Minibinder mutations against an AbiEii/AbiGii family nucleotidyl transferase

The starting design was a 67-residue minibinder that laid its third helix across the target, a nucleotidyl transferase AbiEii/AbiGii toxin family protein from Thermoleophilia. All structures and outcomes here were computed, and none came from an experiment.

Target: MTLQEKLLELHRALATGGIAHAFGGAIALAYWTLDPRGTSDIDVNVFVPAGDASQALRALPQGVDQPAGTLETIARDAQIRLWWEETPVDLFFDAVPVHAAAARNRREVPFEGERIPVLGPTELAVFKAMVDRTRDWADIEAMIAAGTLDTDAARATLRTMLTDDDERFARLDEATRRAAR

Starting binder: MSLREILKEILRIILPIEKKAAEEDDERDRRRRRDDDDDEGGIGRRYRRFIIIALATRELKELEAMD

Backbone model:
Amino acid sequence: MTLQEKLLELHRALATGGIAHAFGGAIALAYWTLDPRGTSDIDVNVFVPAGDASQALRALPQGVDQPAGTLETIARDAQIRLWWEETPVDLFFDAVPVHAAAARNRREVPFEGERIPVLGPTELAVFKAMVDRTRDWADIEAMIAAGTLDTDAARATLRTMLTDDDERFARLDEATRRAAR
Amino acid sequence: MSLREILKEILRIILPIEKKAAEEDDERDRRRRRDDDDDEGGIGRRYRRFIIIALATRELKELEAMD
Repeated sequence: MTLQEKLLELHRALATGGIAHAFGGAIALAYWTLDPRGTSDIDVNVFVPAGDASQALRALPQGVDQPAGTLETIARDAQIRLWWEETPVDLFFDAVPVHAAAARNRREVPFEGERIPVLGPTELAVFKAMVDRTRDWADIEAMIAAGTLDTDAARATLRTMLTDDDERFARLDEATRRAAR
Repeated sequence: MSLREILKEILRIILPIEKKAAEEDDERDRRRRRDDDDDEGGIGRRYRRFIIIALATRELKELEAMD
């Protein structure tokens, strides 16, 4: 199966199971940077609490391998990498209030003749700022340059998650300046 | 010292430790990954750290607002 076929099957399985979700990472980023960049993995936010993931796991396609300890790993980390053959499927679960905002603000987008839910630009940018890799800041800059990111909304959300002296606020300002060049 | 003041000091200690750990992960990832494509090494650690920072920050701000 192609990555696109796996993504659609995952979406349909979660939807059939009544599991609210949104694709993140490179898939969501492509819509908010207007840059269709390839990816080798599937990133999905599954909007259930990390301590309550069993129903979501039961909804996954049979091709997604679930080793012993999967549920415990999710309860501990709120995140797990599962494998669908050679394809990594990174699942991210709810643990903080921003996850409720991500669920509310997710966007339906066209994908392979269907529609799929992706993270909205505000919460995608917030998650990237919190992960705080150099690559994540480059992605935030690209979203600002594309005009899809409301930086004031992202800053307001980050203020609920970071102390006022956090260096990421200066990094957001710098990304804004770089995007304007 | 009140319980609230103790909790605020604990949170003020935890947050710099978690931020320092994130910087060490970035350095490790740059050395190991170096121009590798979609290397997601350590994403679980980074996500868990994100959650810890966000939760600790929220609690600290709530305690400070009670002052």

On the binder's helix 3, Y47 lay against target A78, Q79 and F92, while F50 met a hydrophobic patch formed by target V96, F127, M130 and M161. Binder R48 and K61 formed salt bridges with target D77 and D164, respectively. Helix 1 added a bridge from K19 to target D166, and helix 2 one from E40 to target R133. Each round mutated the best design so far, called the reference.

Round 1. D26N changed a helix 1 residue that grazed target D132 and R133, and I43K a helix 3 residue resting on target F92. Checked in silico, the pair looked like an upgrade and became the reference. N26 lay against target R133, and K43 bridged to target D41, D43 and D90. Placing a positive charge in that acidic cluster probably outweighed repulsion from nearby target R81, though neither mutation was tested alone.

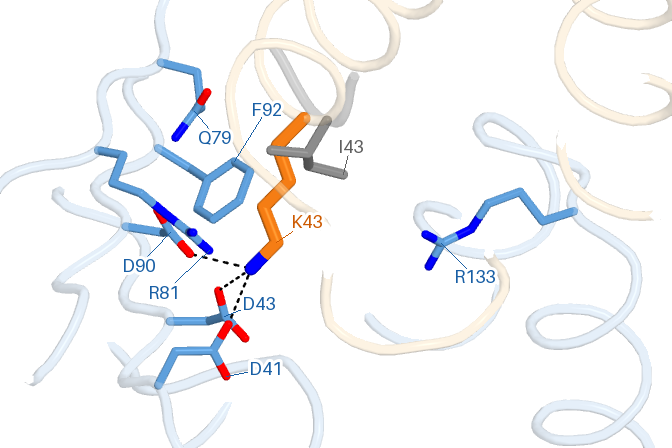
I43K beside target D41, D43, D90 and F92, with the old side chain gray, the new one orange and target residues blue. Throughout, dashed lines are the polar contacts of just the one model drawn; some don't hold up in repeat predictions, and the text doesn't count them.

Round 2. E40S altered a residue now only brushing target R81 and W83. K61Y replaced a lysine that bridged to target D164 and hydrogen-bonded to the target backbone at R159 and L162. The modelled complex appeared less stable than the reference. S40 touched target R81, but Y61 kept only the bond to target L162, so losing the lysine's polar contacts was a plausible cost.

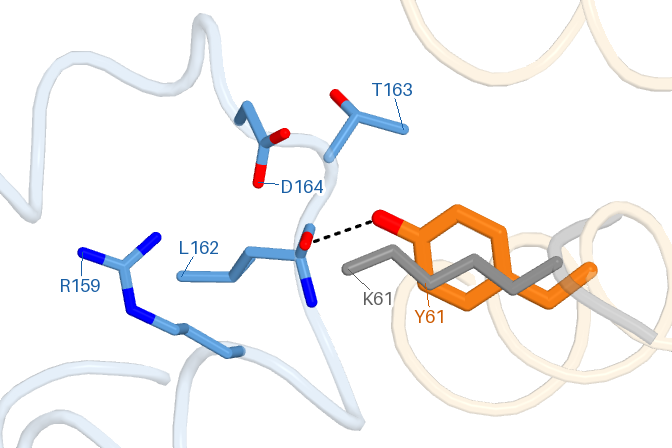
K61Y beside target R159, L162, T163 and D164.

Round 3. L15T changed a helix 1 residue skimming target T163, K43Y the lysine at the acidic cluster, and F50S the ring on the hydrophobic patch. Predicted recognition of the target was far poorer than in the reference. The variant could not be placed reliably, leaving only the inference that giving up both a charge and a large nonpolar side chain was too costly.

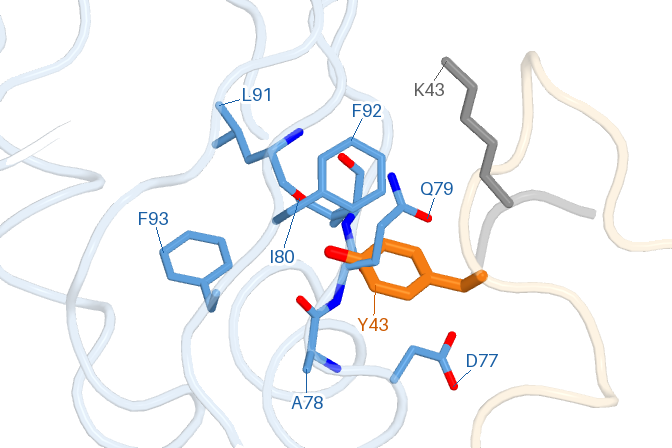
K43Y laid onto the earlier design's pose, near target Q79, I80, L91 and F92.

Round 4. R33G changed a loop residue with no lasting target contact, F50M the ring on target F127, M130 and M161, and L55K a helix 3 contact with target V96. The computed effect on binding was favorable, and all three were carried forward. M50 and K55 kept the same partners and G33 had none, so the contacts did not clearly explain the gain. Flexible methionine may have fitted the patch more easily.

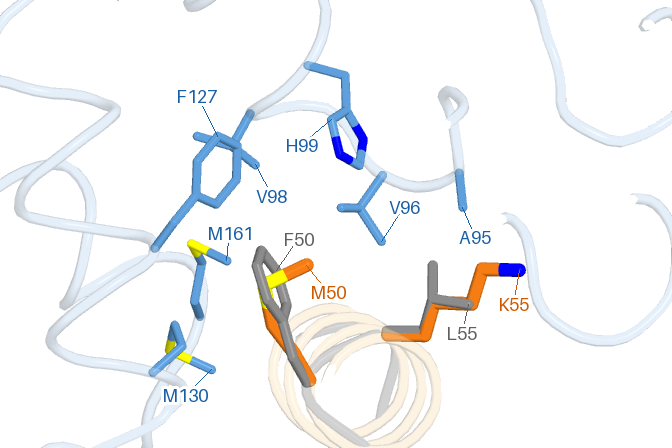
F50M and L55K with target V96, F127, M130 and M161.

Round 5. R48Y replaced the arginine paired with target D77, and K61E the lysine paired with target D164. The predicted interaction suffered greatly. Y48 still leaned on target D77 but without a salt bridge, and E61 made no persistent contact. Both target aspartates had lost a positive partner, which likely accounted for the drop.

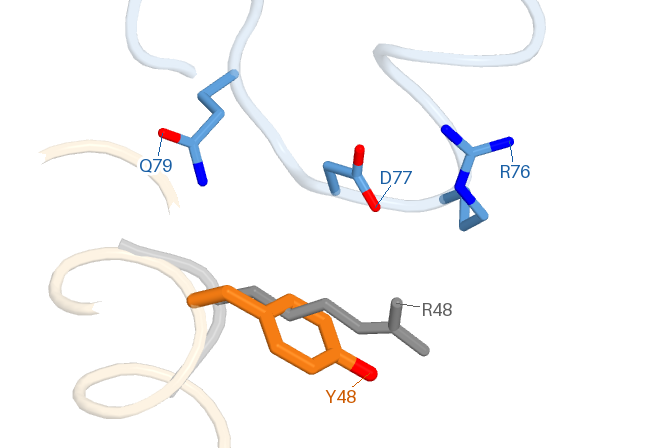
R48Y beside target R76, D77 and Q79.

Round 6. L15D and L60V replaced leucines on helices 1 and 3 that each lightly touched target T163. Modelled target engagement was sharply reduced relative to the reference. D15 bridged to target R168 but sat near target D166, V60 lost contact, and binder N26 lost a hydrogen bond to the target D132 backbone. Repulsion between the acids, or poorer packing within the binder, may have outweighed the new bridge.

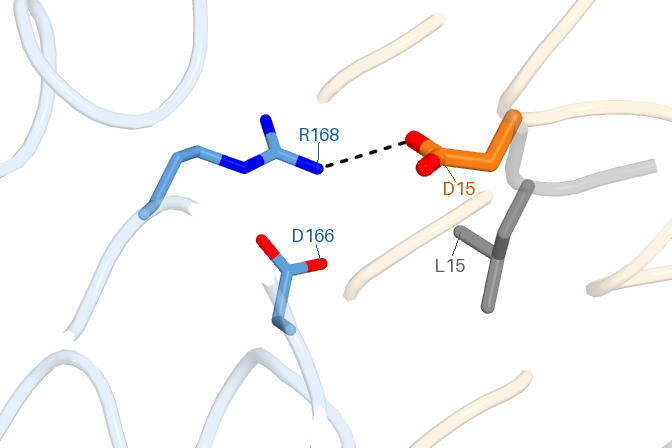
L15D near target D166 and R168, with the old binder laid onto the new pose.

Round 7. E40Y enlarged the residue brushing target R81 and W83, and R48Q neutralized the partner of target D77. In silico, this looked like a downgrade. Y40 packed against target I80, R81 and D90 and hydrogen-bonded to the backbone of the first two, while Q48 hydrogen-bonded to target D77. The added contacts perhaps failed to repay the lost salt bridge.

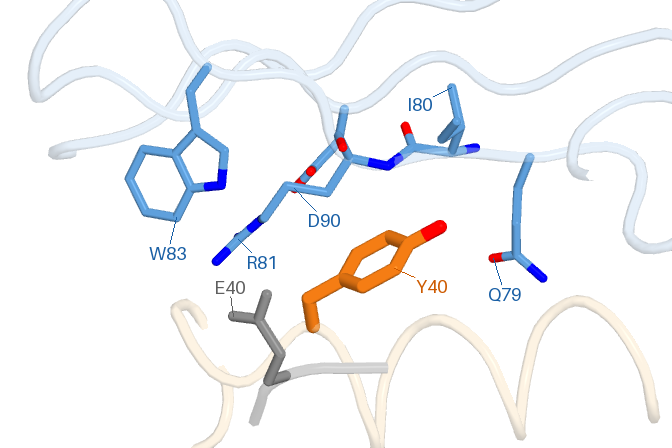
E40Y among target I80, R81, W83 and D90.

Round 8. K19W replaced a lysine bonded to target T163 and D166, E40K reversed the charge near target R81, and R48G removed the side chain on target D77. The computed complex appeared much less stable than the reference. W19 only grazed target D166 and E167, K40 lay against target R81, and G48 hardly reached target Q79. Losing the salt bridges from both helices 1 and 3 was the likeliest cause.

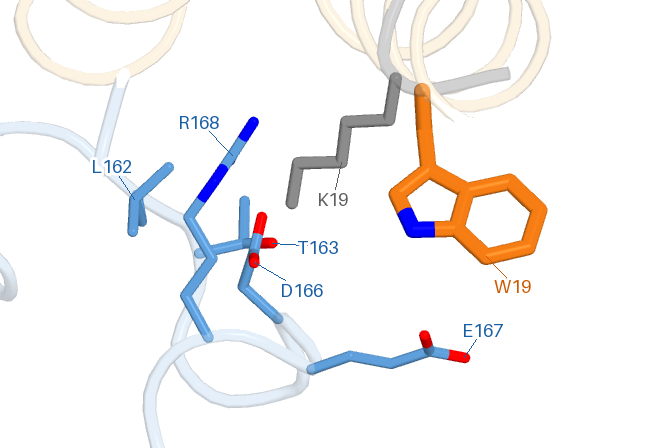
K19W near target T163, D166, E167 and R168.

Round 9. D36A removed a helix 2 salt bridge to target R133, and M50Q made the residue on the hydrophobic patch polar. Recognition was predicted to be far poorer than in the reference. A36 scarcely touched target R133. Q50 kept target M130 but traded target F127 and M161 for a hydrogen bond to target R168, and binder K43 lost its bridge to target D41. An amide probably covered the nonpolar patch poorly, despite being about methionine's size.

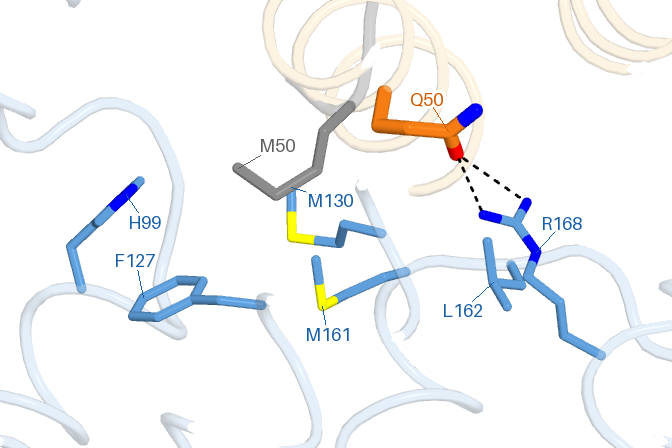
M50Q with target F127, M130, M161 and R168.

Round 10. D29E lengthened a helix 1 acid that had no stable target contact, D36I removed the bridge to target R133, and R58M changed a helix 3 residue resting on target P97. The predicted effect on binding was favorable, making this the reference. E29 bridged to target R133 and R135, I36 left the interface, and M58 stayed on target P97. Binder D39 also gained a bridge to target R81. Glutamate's longer reach plausibly made up for the loss of binder D36, though its share was not isolated.

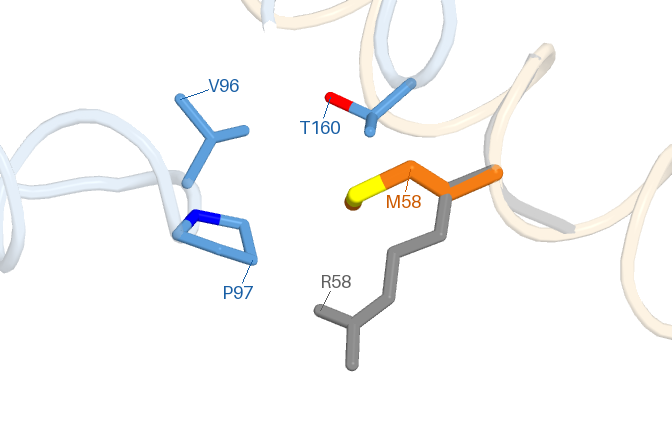
R58M beside target V96, P97 and T160.

Round 11. K19A removed the lysine at target T163 and D166, and R46Y a helix 3 charge close to target R133. Y47H replaced the ring that lay on target A78, Q79 and F92 and hydrogen-bonded to target H99 and the target F93 backbone. The modelled interaction suffered badly, and no dependable placement emerged. Histidine may have been too short to reproduce tyrosine's bonds, compounding the loss of the lysine.

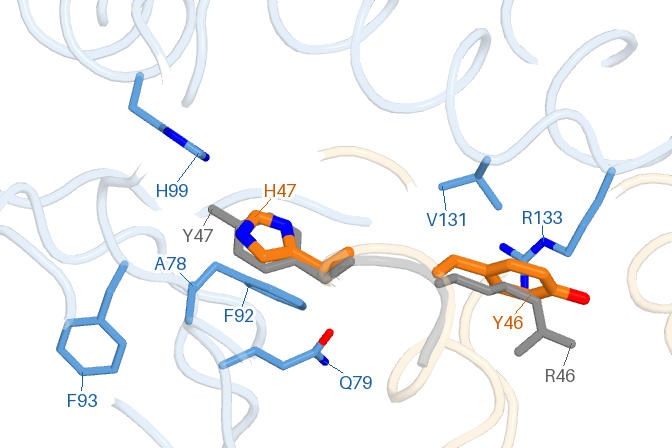
Y47H and R46Y with target Q79, F92, F93, H99 and R133.

Round 12. K43Y replaced the lysine at target D41, D43 and D90, and M58N the methionine on target P97. Predicted engagement fell far below that of the reference. Y43 packed against target F92, V131 and R133, N58 merely brushed target T160, and binder E29 lost its bridge to target R133. Aromatic packing seemed a poor substitute for charge pairing, though the shorter, polar N58 may also have hurt.

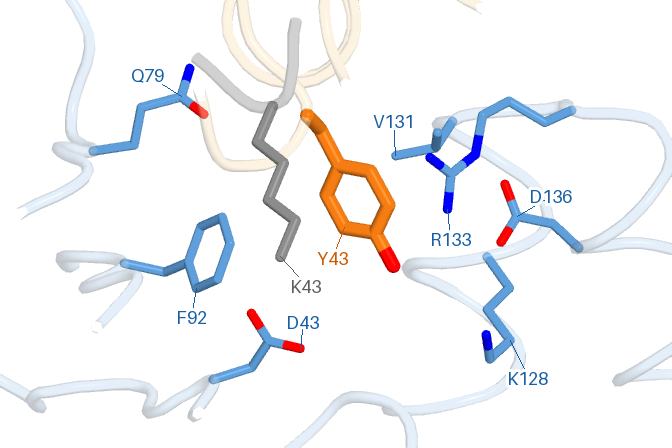
K43Y among target D43, F92, V131 and R133.

Round 13. K19N and K43Y replaced the lysines at target D166 and the acidic cluster, while T57Y enlarged a helix 3 residue nestled against target M161, L162 and T163. By computation, the set looked like a major downgrade. The binder shifted, and Y57 hydrogen-bonded to the target backbone at R159, whereas threonine had used target M161. N19 grazed target D166 and R168, and Y43 met target F92 and V131. Lost charges and added bulk could both have contributed.

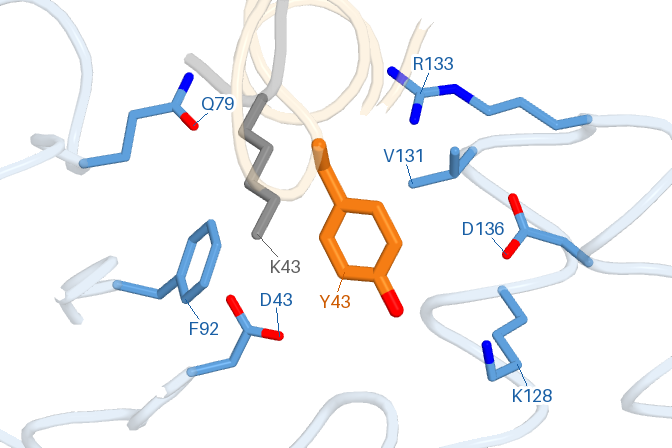
K43Y near target D43, Q79, F92 and V131.

Round 14. E29F replaced the acid bridging target R133 and R135, R46V the arginine near target R133, and I51V a helix 3 residue on target A95. The predicted complex appeared less stable than the reference. F29 rested on target R133, V46 on target V131, and V51 still on target A95. Losing the glutamate's bridges probably cost more than relieving the repulsion between arginines gained.

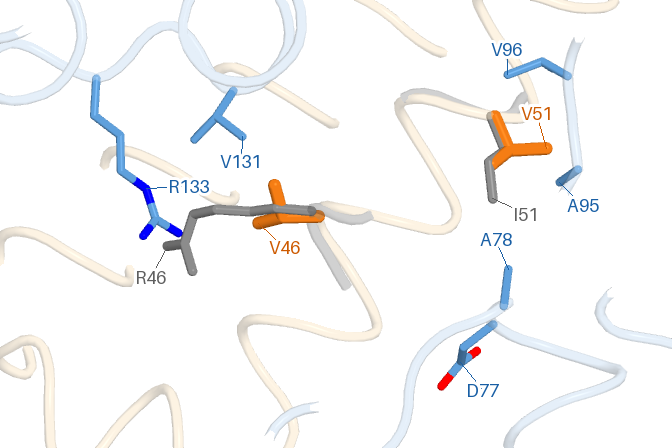
I51V and R46V with target A95, V96, V131 and R133.

Round 15. E29R reversed the charge facing target R133 and R135, and K61L replaced the lysine holding target D164 and the nearby backbone. Computed recognition was much poorer than in the reference. R29 sat near the like charge of target R135, L61 touched target T160, and binder K19 left target T163 and D166 for target E167. Disrupted charge pairing at both mutated sites was the probable reason.

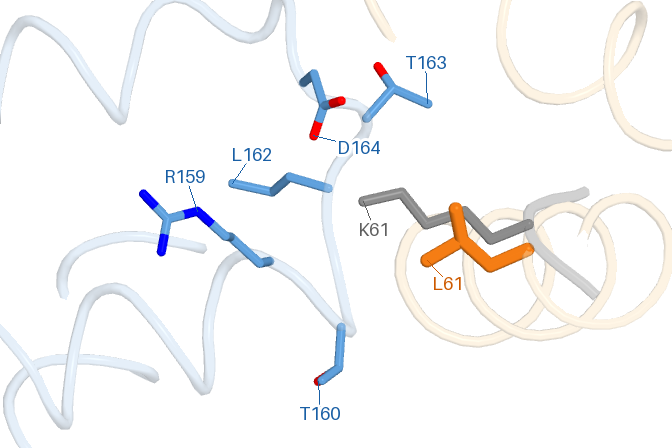
K61L beside target R159, T160, L162 and D164.

Round 16. R46K and K55R swapped the basic residues near target R133 and V96, respectively, and Y47E put an acid in place of the ring on target A78, Q79 and F92. The predicted interaction suffered severely, with no trustworthy arrangement of the complex. Because the two swaps preserved charge, loss of the tyrosine was the leading suspect, though unproven.

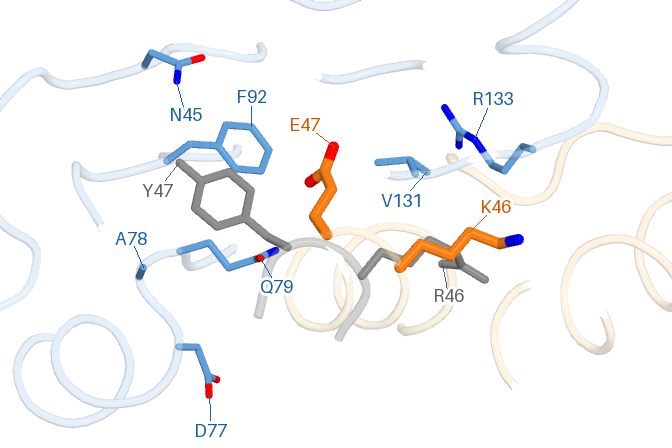
Y47E and R46K with target A78, Q79, F92 and R133.

The best design was that of round 10, carrying D26N, D29E, R33G, D36I, I43K, F50M, L55K and R58M. Its predicted binding was far better than that of the start, and its interface was modelled with confidence.

Final binder: MSLREILKEILRIILPIEKKAAEEDNERERRRGRDIDDDEGGKGRRYRRMIIIAKATMELKELEAMD

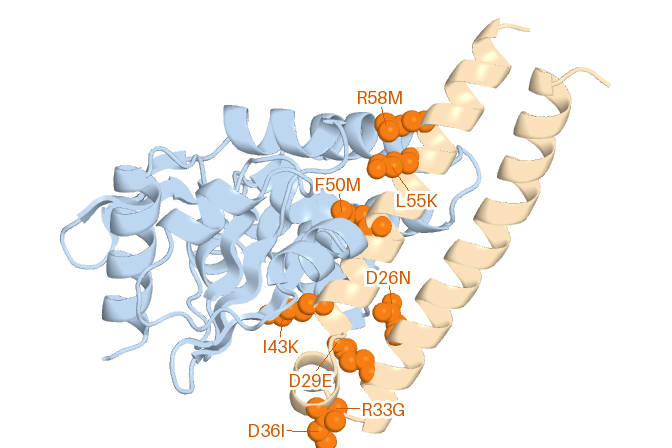
The final complex, with the target pale blue, the binder pale orange and side chains that differ from the start as orange spheres.

Mutations always came in groups, so preferences at single positions remained inferences. Along binder helix 3, the predictions favored tyrosine at 47, packing on target F92 and bonding to target H99, and a nonpolar side chain such as methionine at 50, covering target F127, M130 and M161. The best design also had compact T57 against target M161 to T163, and M58 on target P97.

Around that core, the predictions favored complementary charges: binder K43 at target D41, D43 and D90, binder R48 at target D77, binder K19 at target D166, binder K61 at target D164, and binder E29 at target R133 and R135. They disfavored variants that neutralized or reversed those charges, made binder position 50 polar, or replaced binder Y47 or L15, even where new contacts formed in exchange.